The surface that the binder covers on DinB, a damage-inducible protein from Chryseobacterium, is built around a helix lined with histidine, tyrosine and aliphatic side chains. Neighbouring helices and loops add exposed tryptophans, leucines and scattered charges. The binder is a 92-residue helical minibinder. All structures and effects described here are predictions from models, and none has been checked by experiment.

The target sequence is: MATTLIKDIIRQIHDLHDGDLWLDETFAKKIDQVNEIQAFTRPLPDLHSPAELLSHLIVWRRAVMGRLNGQVVRLELDDPSNWKTNDELRLAGWEALKKDFYQSKQEIIDLLNDKDDDYLDTFSVDYEKDFRYFLQGLVHHDLYHLGQLGISVKYLKK

The starting binder sequence is: GSSDDDEEAIELLRELMEAAEDEFDAEEFGMDDNPLTAGVGFMVVAVRDPEVKKKLLEKYGMTEEQFDKLKDFVKKMMADPDLAADALAALQ

Modelled complex:
């Protein structure tokens, strides 16, 4: 069975971290610019810190993986895990958070590596969406917050 | 001049933010509603995904020239935090 679409999604996930993206910025490049003090600092009250963004992405990456595994994973607007505070995140530390962020990417890749394009057409009755929707949504969500991470990192270096 | 171009680009960014609200479920994307980062975030998606760009041009009526102007403005903002701060102020 064809694998062109699933391999393209895998490529997009790799590209987010160390590929050739617009603005010449990837997660790896932006994260490498951030020291431990900056990681937990909001550059402005309404701009998230790098740590807040990475934690939020990890949570949603794993929520999507849960949905792909047949689970009903709901994150309400006010769920504390959606946006953990910088005080909470500082307790685990920046190195641990970065490691978990890269691990969450690898978990997605490992899940998809043996799949074909038919997997994308798998339908979730609970969400009334196919797995293509979840995976493309994951890539879009990562890209969206990558843009936000870029702004926050740029302000922190100002 | 360039300040007139910046004002037009900020208006295009506002239109992009409105499109982002239609296309990205705020609950699935969390509670981050900062207008500047929402618009930039959607722009990053649209530049990377041709189908999202196509939707922006066709459904929301942005011309290719306007898209390119907005793309250049976002690139300028990422290089210049003072411009980003001015854009945020204008969007609020």
């Amino acid at each position: 069975m064809a694998t062109t679409l699933i391999k393209d999604i895998i490529r997009q996930i790799h590209d987010l971290h160390d590929g050739d993206l617009w603005l010449d910025e990837t997660f790896a490049k932006k994260i490498d610019q951030v020291n431990e003090i900056q990681a937990f600092t909001r550059p402005l009250p309404d701009l998230h810190s790098p740590a807040e963004l990475l934690s939020h992405l990890i949570v949603w990456r794993r929520a999507v993986m849960g949905r792909l595994n047949g689970q009903v994973v709901r994150l309400e607007l006010d769920d504390p895990s959606n946006w953990k505070t910088n005080d909470e995140l500082r307790l685990a530390g920046w190195e641990a958070l970065k490691k978990d962020f890269y691990q969450s990417k690898q978990e997605i890749i490992d899940l998809l590596n043996d799949k074909d394009d038919d997997y994308l057409d798998t339908f979730s009755v609970d969400y009334e969406k196919d797995f293509r929707y979840f995976l493309q949504g994951l890539v879009h969500h990562d890209l969206y917050h990558l843009g936000q991470l870029g702004i926050s990192v740029k302000y922190l270096k100002k | 001049g360039s300040s007139d171009d910046d004002e037009e680009a900020i208006e295009l960014l506002r239109e992009l933010m409105e499109a982002a609200e239609d296309e990205f479920d705020a609950e699935e994307f969390g509670m981050d509603d900062n207008p500047l980062t929402a618009g930039v975030g959607f722009m990053v998606v649209a530049v990377r995904d041709p189908e999202v760009k196509k939707k922006l041009l066709e459904k929301y009526g942005m011309t290719e020239e306007q898209f390119d102007k907005l793309k250049d403005f976002v690139k300028k903002m990422m290089a210049d935090p003072d411009l980003a701060a001015d854009a945020l102020a204008a969007l609020q």

At the outset, the binder's helix 2 lies along the target's Leu143, Tyr144, Gly147 and Ile151. The loop before it reaches the target's Trp60, His141 and His48, helix 4 covers the target's Trp22 and Leu23, and helix 5 meets the target's Tyr155 and Lys158. Each round makes one or more substitutions in the incumbent, the best binder so far, and is judged against it.

Round 1 makes Glu28Phe, and predicted binding is essentially unchanged. In this binder loop, the glutamate rests against the target's Trp60, whereas the phenylalanine lies against the target's Val64 and Gly137. Elsewhere, the binder's Asn34 loses a hydrogen bond to the target's Asp46. A ring suits nonpolar neighbours, but here it seems merely to trade one contact for another. The starting design remains the incumbent.

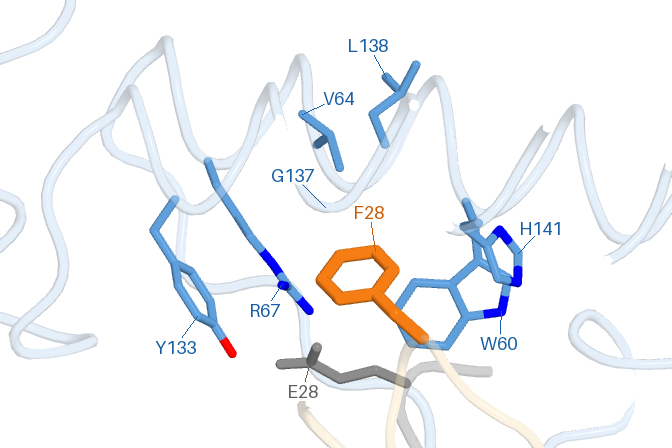
Glu28Phe near the target's Trp60, Val64 and Gly137, with the old side chain in gray, the new one in orange and target residues in blue. Each close-up shows one of several predicted models, with close polar atoms joined by dashes; the description keeps to bonds found in a majority of the models.

Round 2 combines Phe29Met, Met43Phe and Arg48Ile, and the variant ranks level with the incumbent. Of the target's His140, His141 and Tyr144, all touched by the loop's Phe29, methionine keeps only His141. On helix 2, Phe43 only grazes the target's Trp22, against which Met43 sat. Ile48 still meets the target's Leu21 and Leu143, but gives up both a salt bridge to the target's Asp15 and an unfavourable approach to its Arg11. Those electrostatic changes may offset each other, and small gains elsewhere may cover the lost packing. Nothing is carried forward.

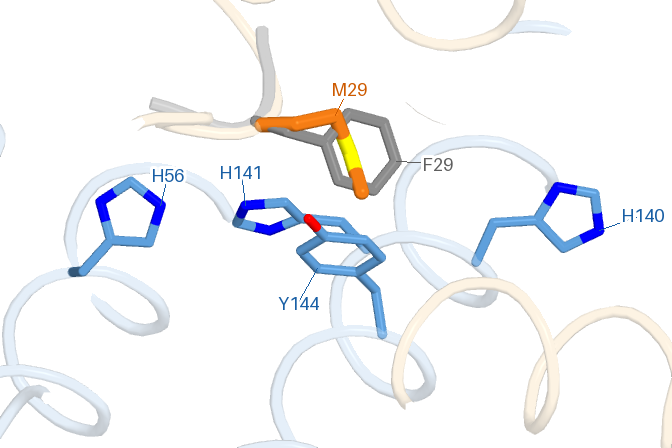
Phe29Met beside the target's His140, His141 and Tyr144.

Round 3 brings together Glu28Phe, Ala38Lys and Met78Tyr, a set predicted to strengthen binding. Phe28 now sits against the target's Phe134 and Gly137. On helix 2, Lys38 reaches the target's Tyr144, which alanine scarcely touched. On helix 4, Tyr78 keeps methionine's contacts with the target's Gly150, Ile151 and Lys154, extends to its Leu23 and Glu25, and hydrogen-bonds to the backbone of its Gly147. Tyrosine offers a broad ring with a polar tip, a plausible fit beside glycines that leave the helix backbone exposed. Since Glu28Phe alone made no difference, the other substitutions probably matter, though their shares cannot be separated here. All three enter the new incumbent.

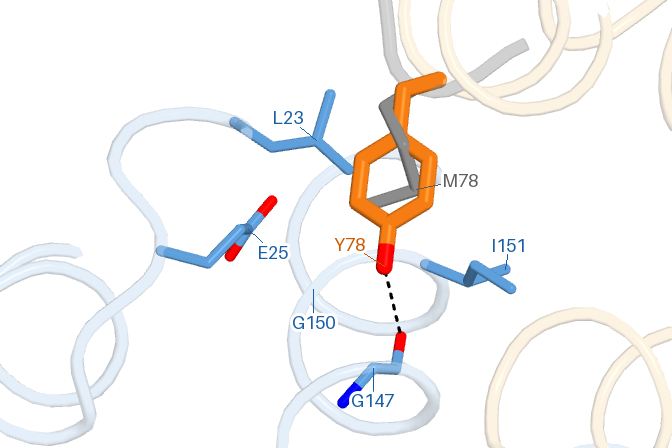
Met78Tyr among the target's Leu23, Glu25, Gly147, Gly150 and Ile151.

In round 4, Asn34Tyr, Val47Leu and Val52Tyr yield a much poorer predicted binder. It cannot be placed reliably on the target, so only the old contacts are informative. The loop's Asn34 hydrogen-bonds to the target's Asp46, Val47 on helix 2 rests on the target's Trp22, and Val52 on helix 3 just brushes the target's His140. Every replacement is larger, so crowding or the loss of the asparagine's bonds could be responsible. The incumbent stands.

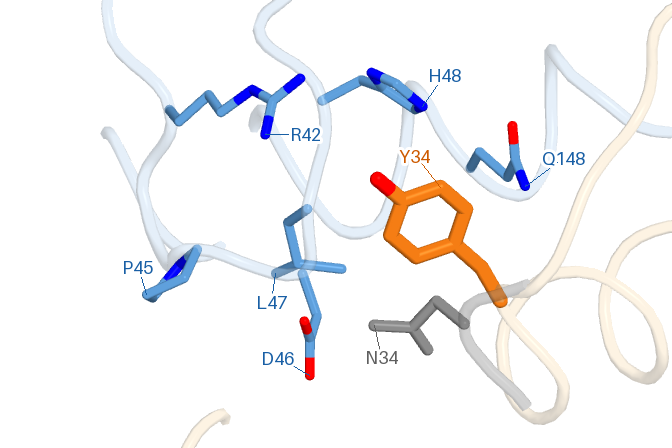
Asn34Tyr beside the target's Asp46, Leu47 and His48.

Round 5 tries Gly41Asn alone, and the predicted effect is strongly negative. The glycine, on helix 2, makes only glancing contact with the target's Leu143 and Tyr144. Asparagine presses against the target's Tyr144 and Gln148 and hydrogen-bonds to the latter's backbone. Meanwhile, the binder's Thr37 loses its bond to that glutamine, and its Lys38 leaves the tyrosine. The likely lesson is that glycine lets the two helices approach closely, and a side chain here disturbs its neighbours even while making contacts of its own. The glycine stays.

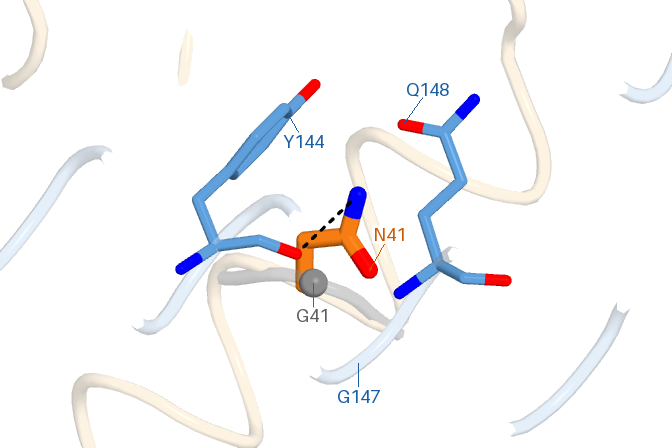
Gly41Asn facing the target's Tyr144, Gly147 and Gln148.

With Asp33Glu in round 6, the ranking hardly moves. Neither acid makes a lasting contact with the target from this loop position. The charge is conserved and the extra length finds no partner in this pose, so the substitution is not kept.

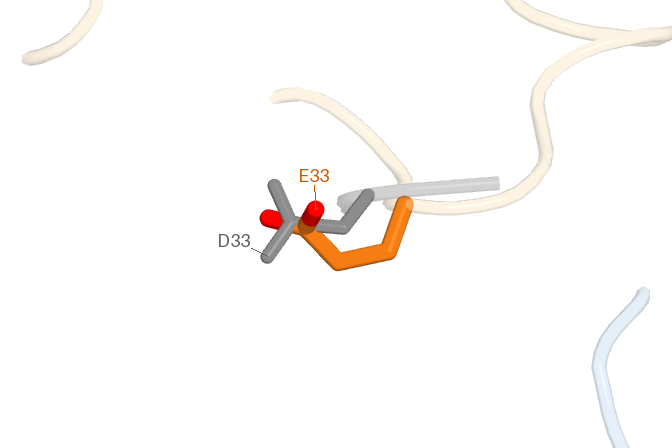
Asp33Glu, with no target residue near enough to be drawn.

Round 7 applies Phe24His, Glu27Met and Gly30Val, which together are predicted to weaken binding severely. No dependable pose emerges. In the incumbent's loop, Phe24 lies against the target's His140, Glu27 is near the like-charged Glu76 of the target, and the backbone of Gly30 hydrogen-bonds to the target's Trp83. Valine may forbid a backbone shape that glycine allows, and histidine is a more polar ring than phenylalanine, but the blame cannot be assigned. The set is dropped.

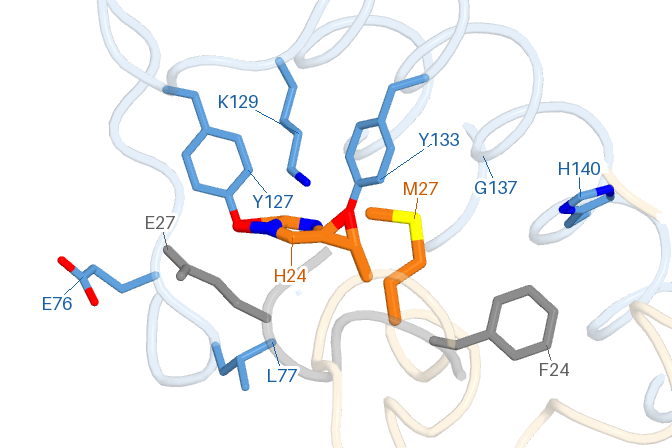
Phe24His and Glu27Met, with the target's Glu76, Leu77 and His140 among the nearby residues.

Round 8 introduces Asp32His, Val47Trp and Tyr78Thr, and the design ranks far worse. The loop's Asp32 hydrogen-bonds to the target's His48, while histidine lies against the target's Trp83 instead. Trp47 touches the target's Trp22 as valine did, finding no new partner for its bulk. Thr78 only skims the target's Leu23 and Lys154, forfeiting tyrosine's broad packing and hydrogen bonds. That is the most visible loss, although the other substitutions may contribute. The incumbent is unchanged.

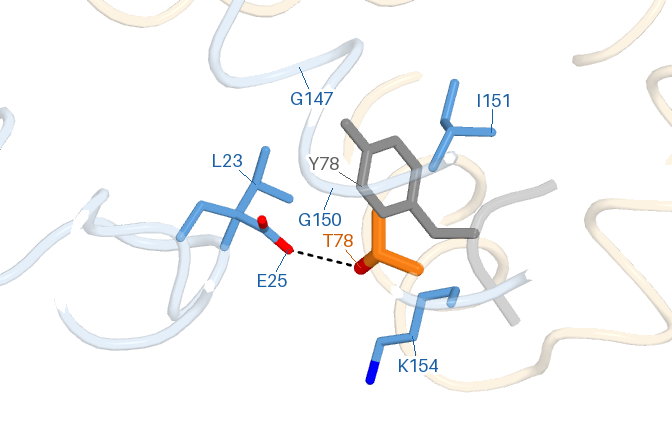
Tyr78Thr opposite the target's Leu23, Gly147, Ile151 and Lys154.

For Gly41Met, Pro81Asp and Ala84Asp in round 9, the predicted effect is large and negative. The complex has no trustworthy pose. In the incumbent, Pro81 and Ala84 of helix 5 both rest on the target's Tyr155, and the proline also meets its Lys158. Aspartates would put charge against an aromatic ring, while methionine fills the space at position 41 where asparagine was already poorly tolerated. Either could explain the result, and none of the three is kept.

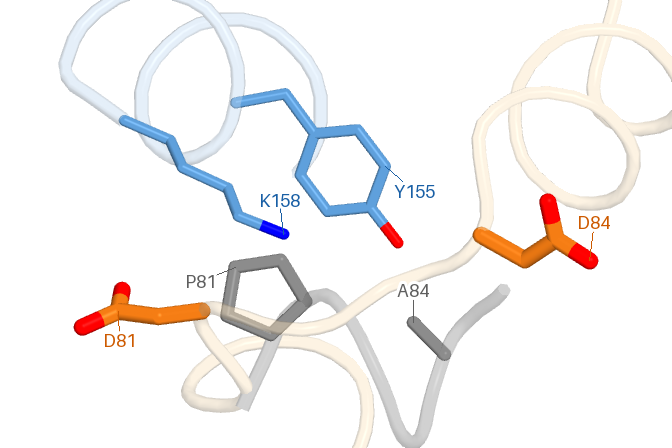
Pro81Asp and Ala84Asp near the target's Tyr155 and Lys158, with the variant laid onto the earlier design's pose.

Round 10 makes Glu27Ser and gives a better predicted binder. The loop's glutamate sits close to the target's Glu76, while serine has no persistent target contact. The backbone of the binder's Gly30 also gains a hydrogen bond to the target's His56. Relief of charge repulsion, perhaps with a resettling of the loop, is the probable cause. Glu27Met also removed this charge in round 7, but its companions may have masked any benefit. Ser27 joins the incumbent.

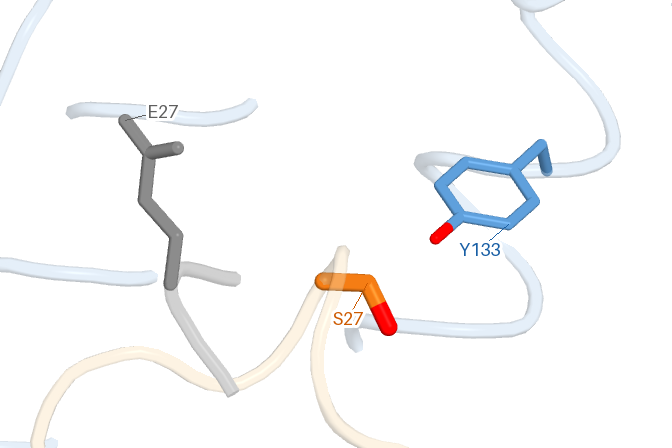
Glu27Ser near the target's Tyr133, with the old binder laid onto the new pose.

Round 11 tests Glu15Ala, Thr37Ser and Gly39Ala, and the variant ranks much worse. Its placement on the target is uncertain. Beforehand, Thr37 on helix 2 leans on the target's Gln148, while neither Glu15 on helix 1 nor Gly39 on helix 2 holds a regular target contact. The contacts do not explain so large a drop, and an effect on the binder's own fold is possible. The incumbent is retained.

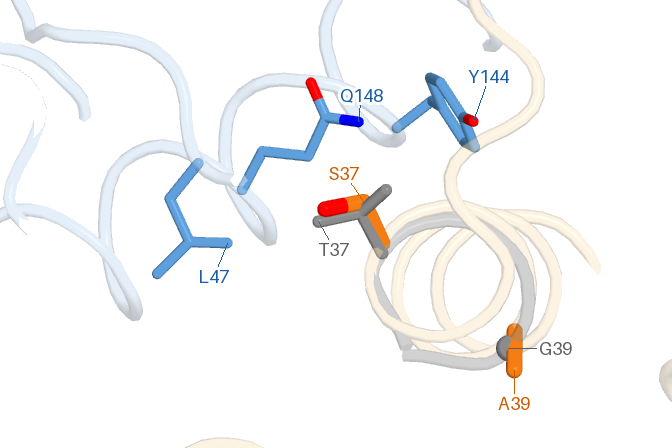
Thr37Ser and Gly39Ala near the target's Leu47, Tyr144 and Gln148.

In round 12, Phe29Lys, Asp49Val and Lys71Val are predicted to weaken binding sharply. Position 29 touches the target only lightly with either residue, and Val71 on helix 4 keeps lysine's contact with the target's Trp22. The clearest change is just after helix 2, where Asp49 hydrogen-bonds to the target's His140 and valine cannot. The binder's Tyr78 also slips off the target's Leu23. The missing polar bond is a reasonable suspect, though it is not tested alone. These substitutions are set aside.

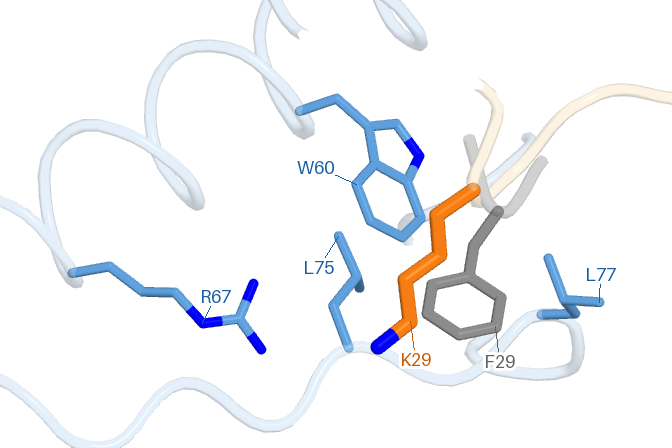
Phe29Lys near the target's Trp60, Arg67 and Leu77.

Round 13 joins Met31Ala, Asp33Glu and Thr37Ser, and the predicted effect is positive. The pose shifts. Ala31 gives up methionine's contact with the target's Tyr144, and the binder's Phe28 moves onto that ring. Glu33 hydrogen-bonds to the target's His48 and Gln148, taking over from the binder's Asp32, while Ser37 only brushes the glutamine. The binder's Ser27 now meets the target's Trp60 and bonds through its backbone to the target's His56.

Asp33Glu was neutral alone, and Thr37Ser belonged to a poorly ranked set, so context evidently matters. Perhaps the smaller side chains let the loop reseat until glutamate can reach its partners. All three are carried forward.

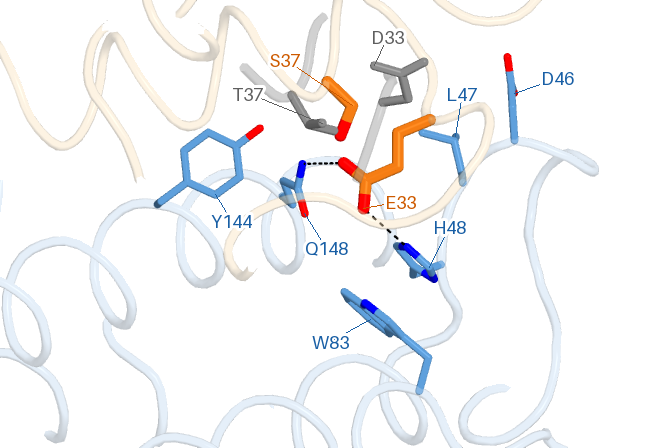
Asp33Glu and Thr37Ser beside the target's Leu47, His48 and Gln148.

Round 14 makes Phe28Met, producing a far poorer predicted binder. The phenylalanine nestles against the target's His140, His141 and Tyr144, with a backbone hydrogen bond to its His145. Methionine makes only a backbone bond to the target's His141. The pose shifts, and the binder's Phe24, Ala26 and Ser27 lose contacts too. A ring that added nothing in round 1 appears to anchor the rearranged loop, so Phe28 stays.

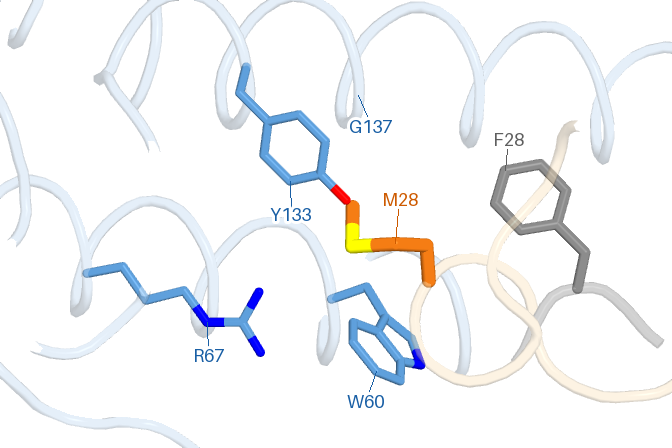
Phe28Met near the target's Trp60, Tyr133 and Gly137, with the old binder laid onto the new pose.

Round 15 makes Tyr78Leu, which ranks worse. Leucine still touches the target's Leu23 and Ile151, but loses the packing on its Glu25, Gly150 and Lys154 and the hydrogen bonds to its Gly147 and Lys154. Together with the methionine and threonine seen earlier, this suggests that the site rewards tyrosine's reach and hydroxyl beyond simple hydrophobicity. Tyr78 is retained.

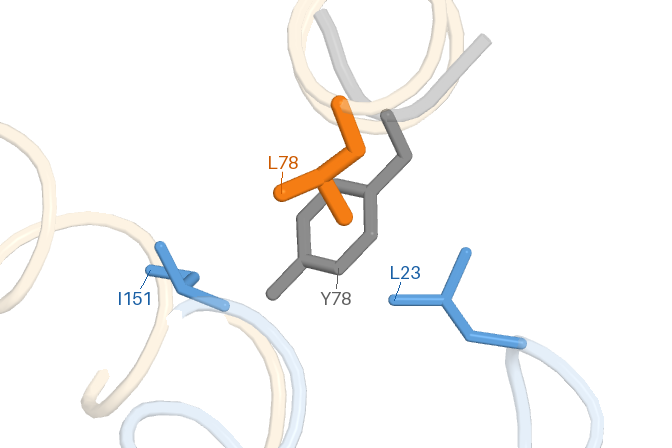
Tyr78Leu beside the target's Leu23 and Ile151, with the old binder laid onto the new pose.

The best design is the one from round 13, carrying Glu27Ser, Glu28Phe, Met31Ala, Asp33Glu, Thr37Ser, Ala38Lys and Met78Tyr. It ranks far better than the start, and its interface is modelled with confidence.

Its sequence is: GSSDDDEEAIELLRELMEAAEDEFDASFFGADENPLSKGVGFMVVAVRDPEVKKKLLEKYGMTEEQFDKLKDFVKKMYADPDLAADALAALQ

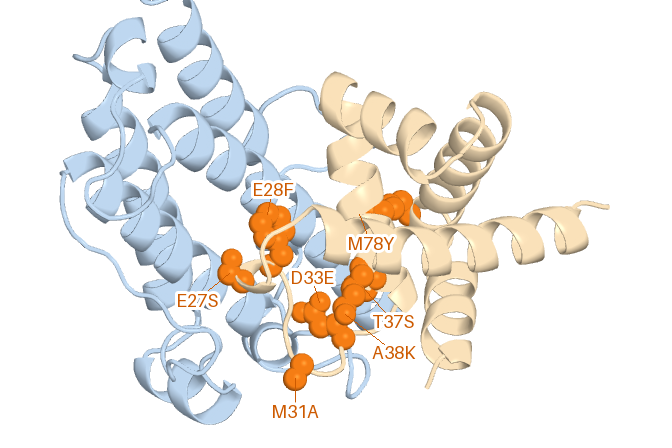
The final complex, with the target in pale blue, the binder in pale orange and side chains that differ from the start as orange spheres.

Against this target, the predictions favor a closely fitted helix 2, with glycine at binder position 41 and valines at 40, 44 and 45 lying along the target's stretch from His140 to Ile151. The binder's Met43, Val47 and Val74 give nonpolar cover to the target's Trp22. The best-supported large side chains are tyrosine at binder position 78, spanning the target's Leu23, Gly147 and Ile151, and phenylalanine at 28, once the loop seats it against the target's His140, His141 and Tyr144.

Around this core, the models favor a small neutral residue at binder position 27. The best design also pairs its Glu33 with the target's His48 and Gln148, its Asn34 with the target's Asp46, and its Asp49 with the target's His140, although the evidence for these comes from combined substitutions. The predictions argue against a side chain at binder position 41, an acid near the target's Glu76, and aliphatic replacements for the rings at 28 and 78. More tentatively, they disfavor acids facing the target's Tyr155.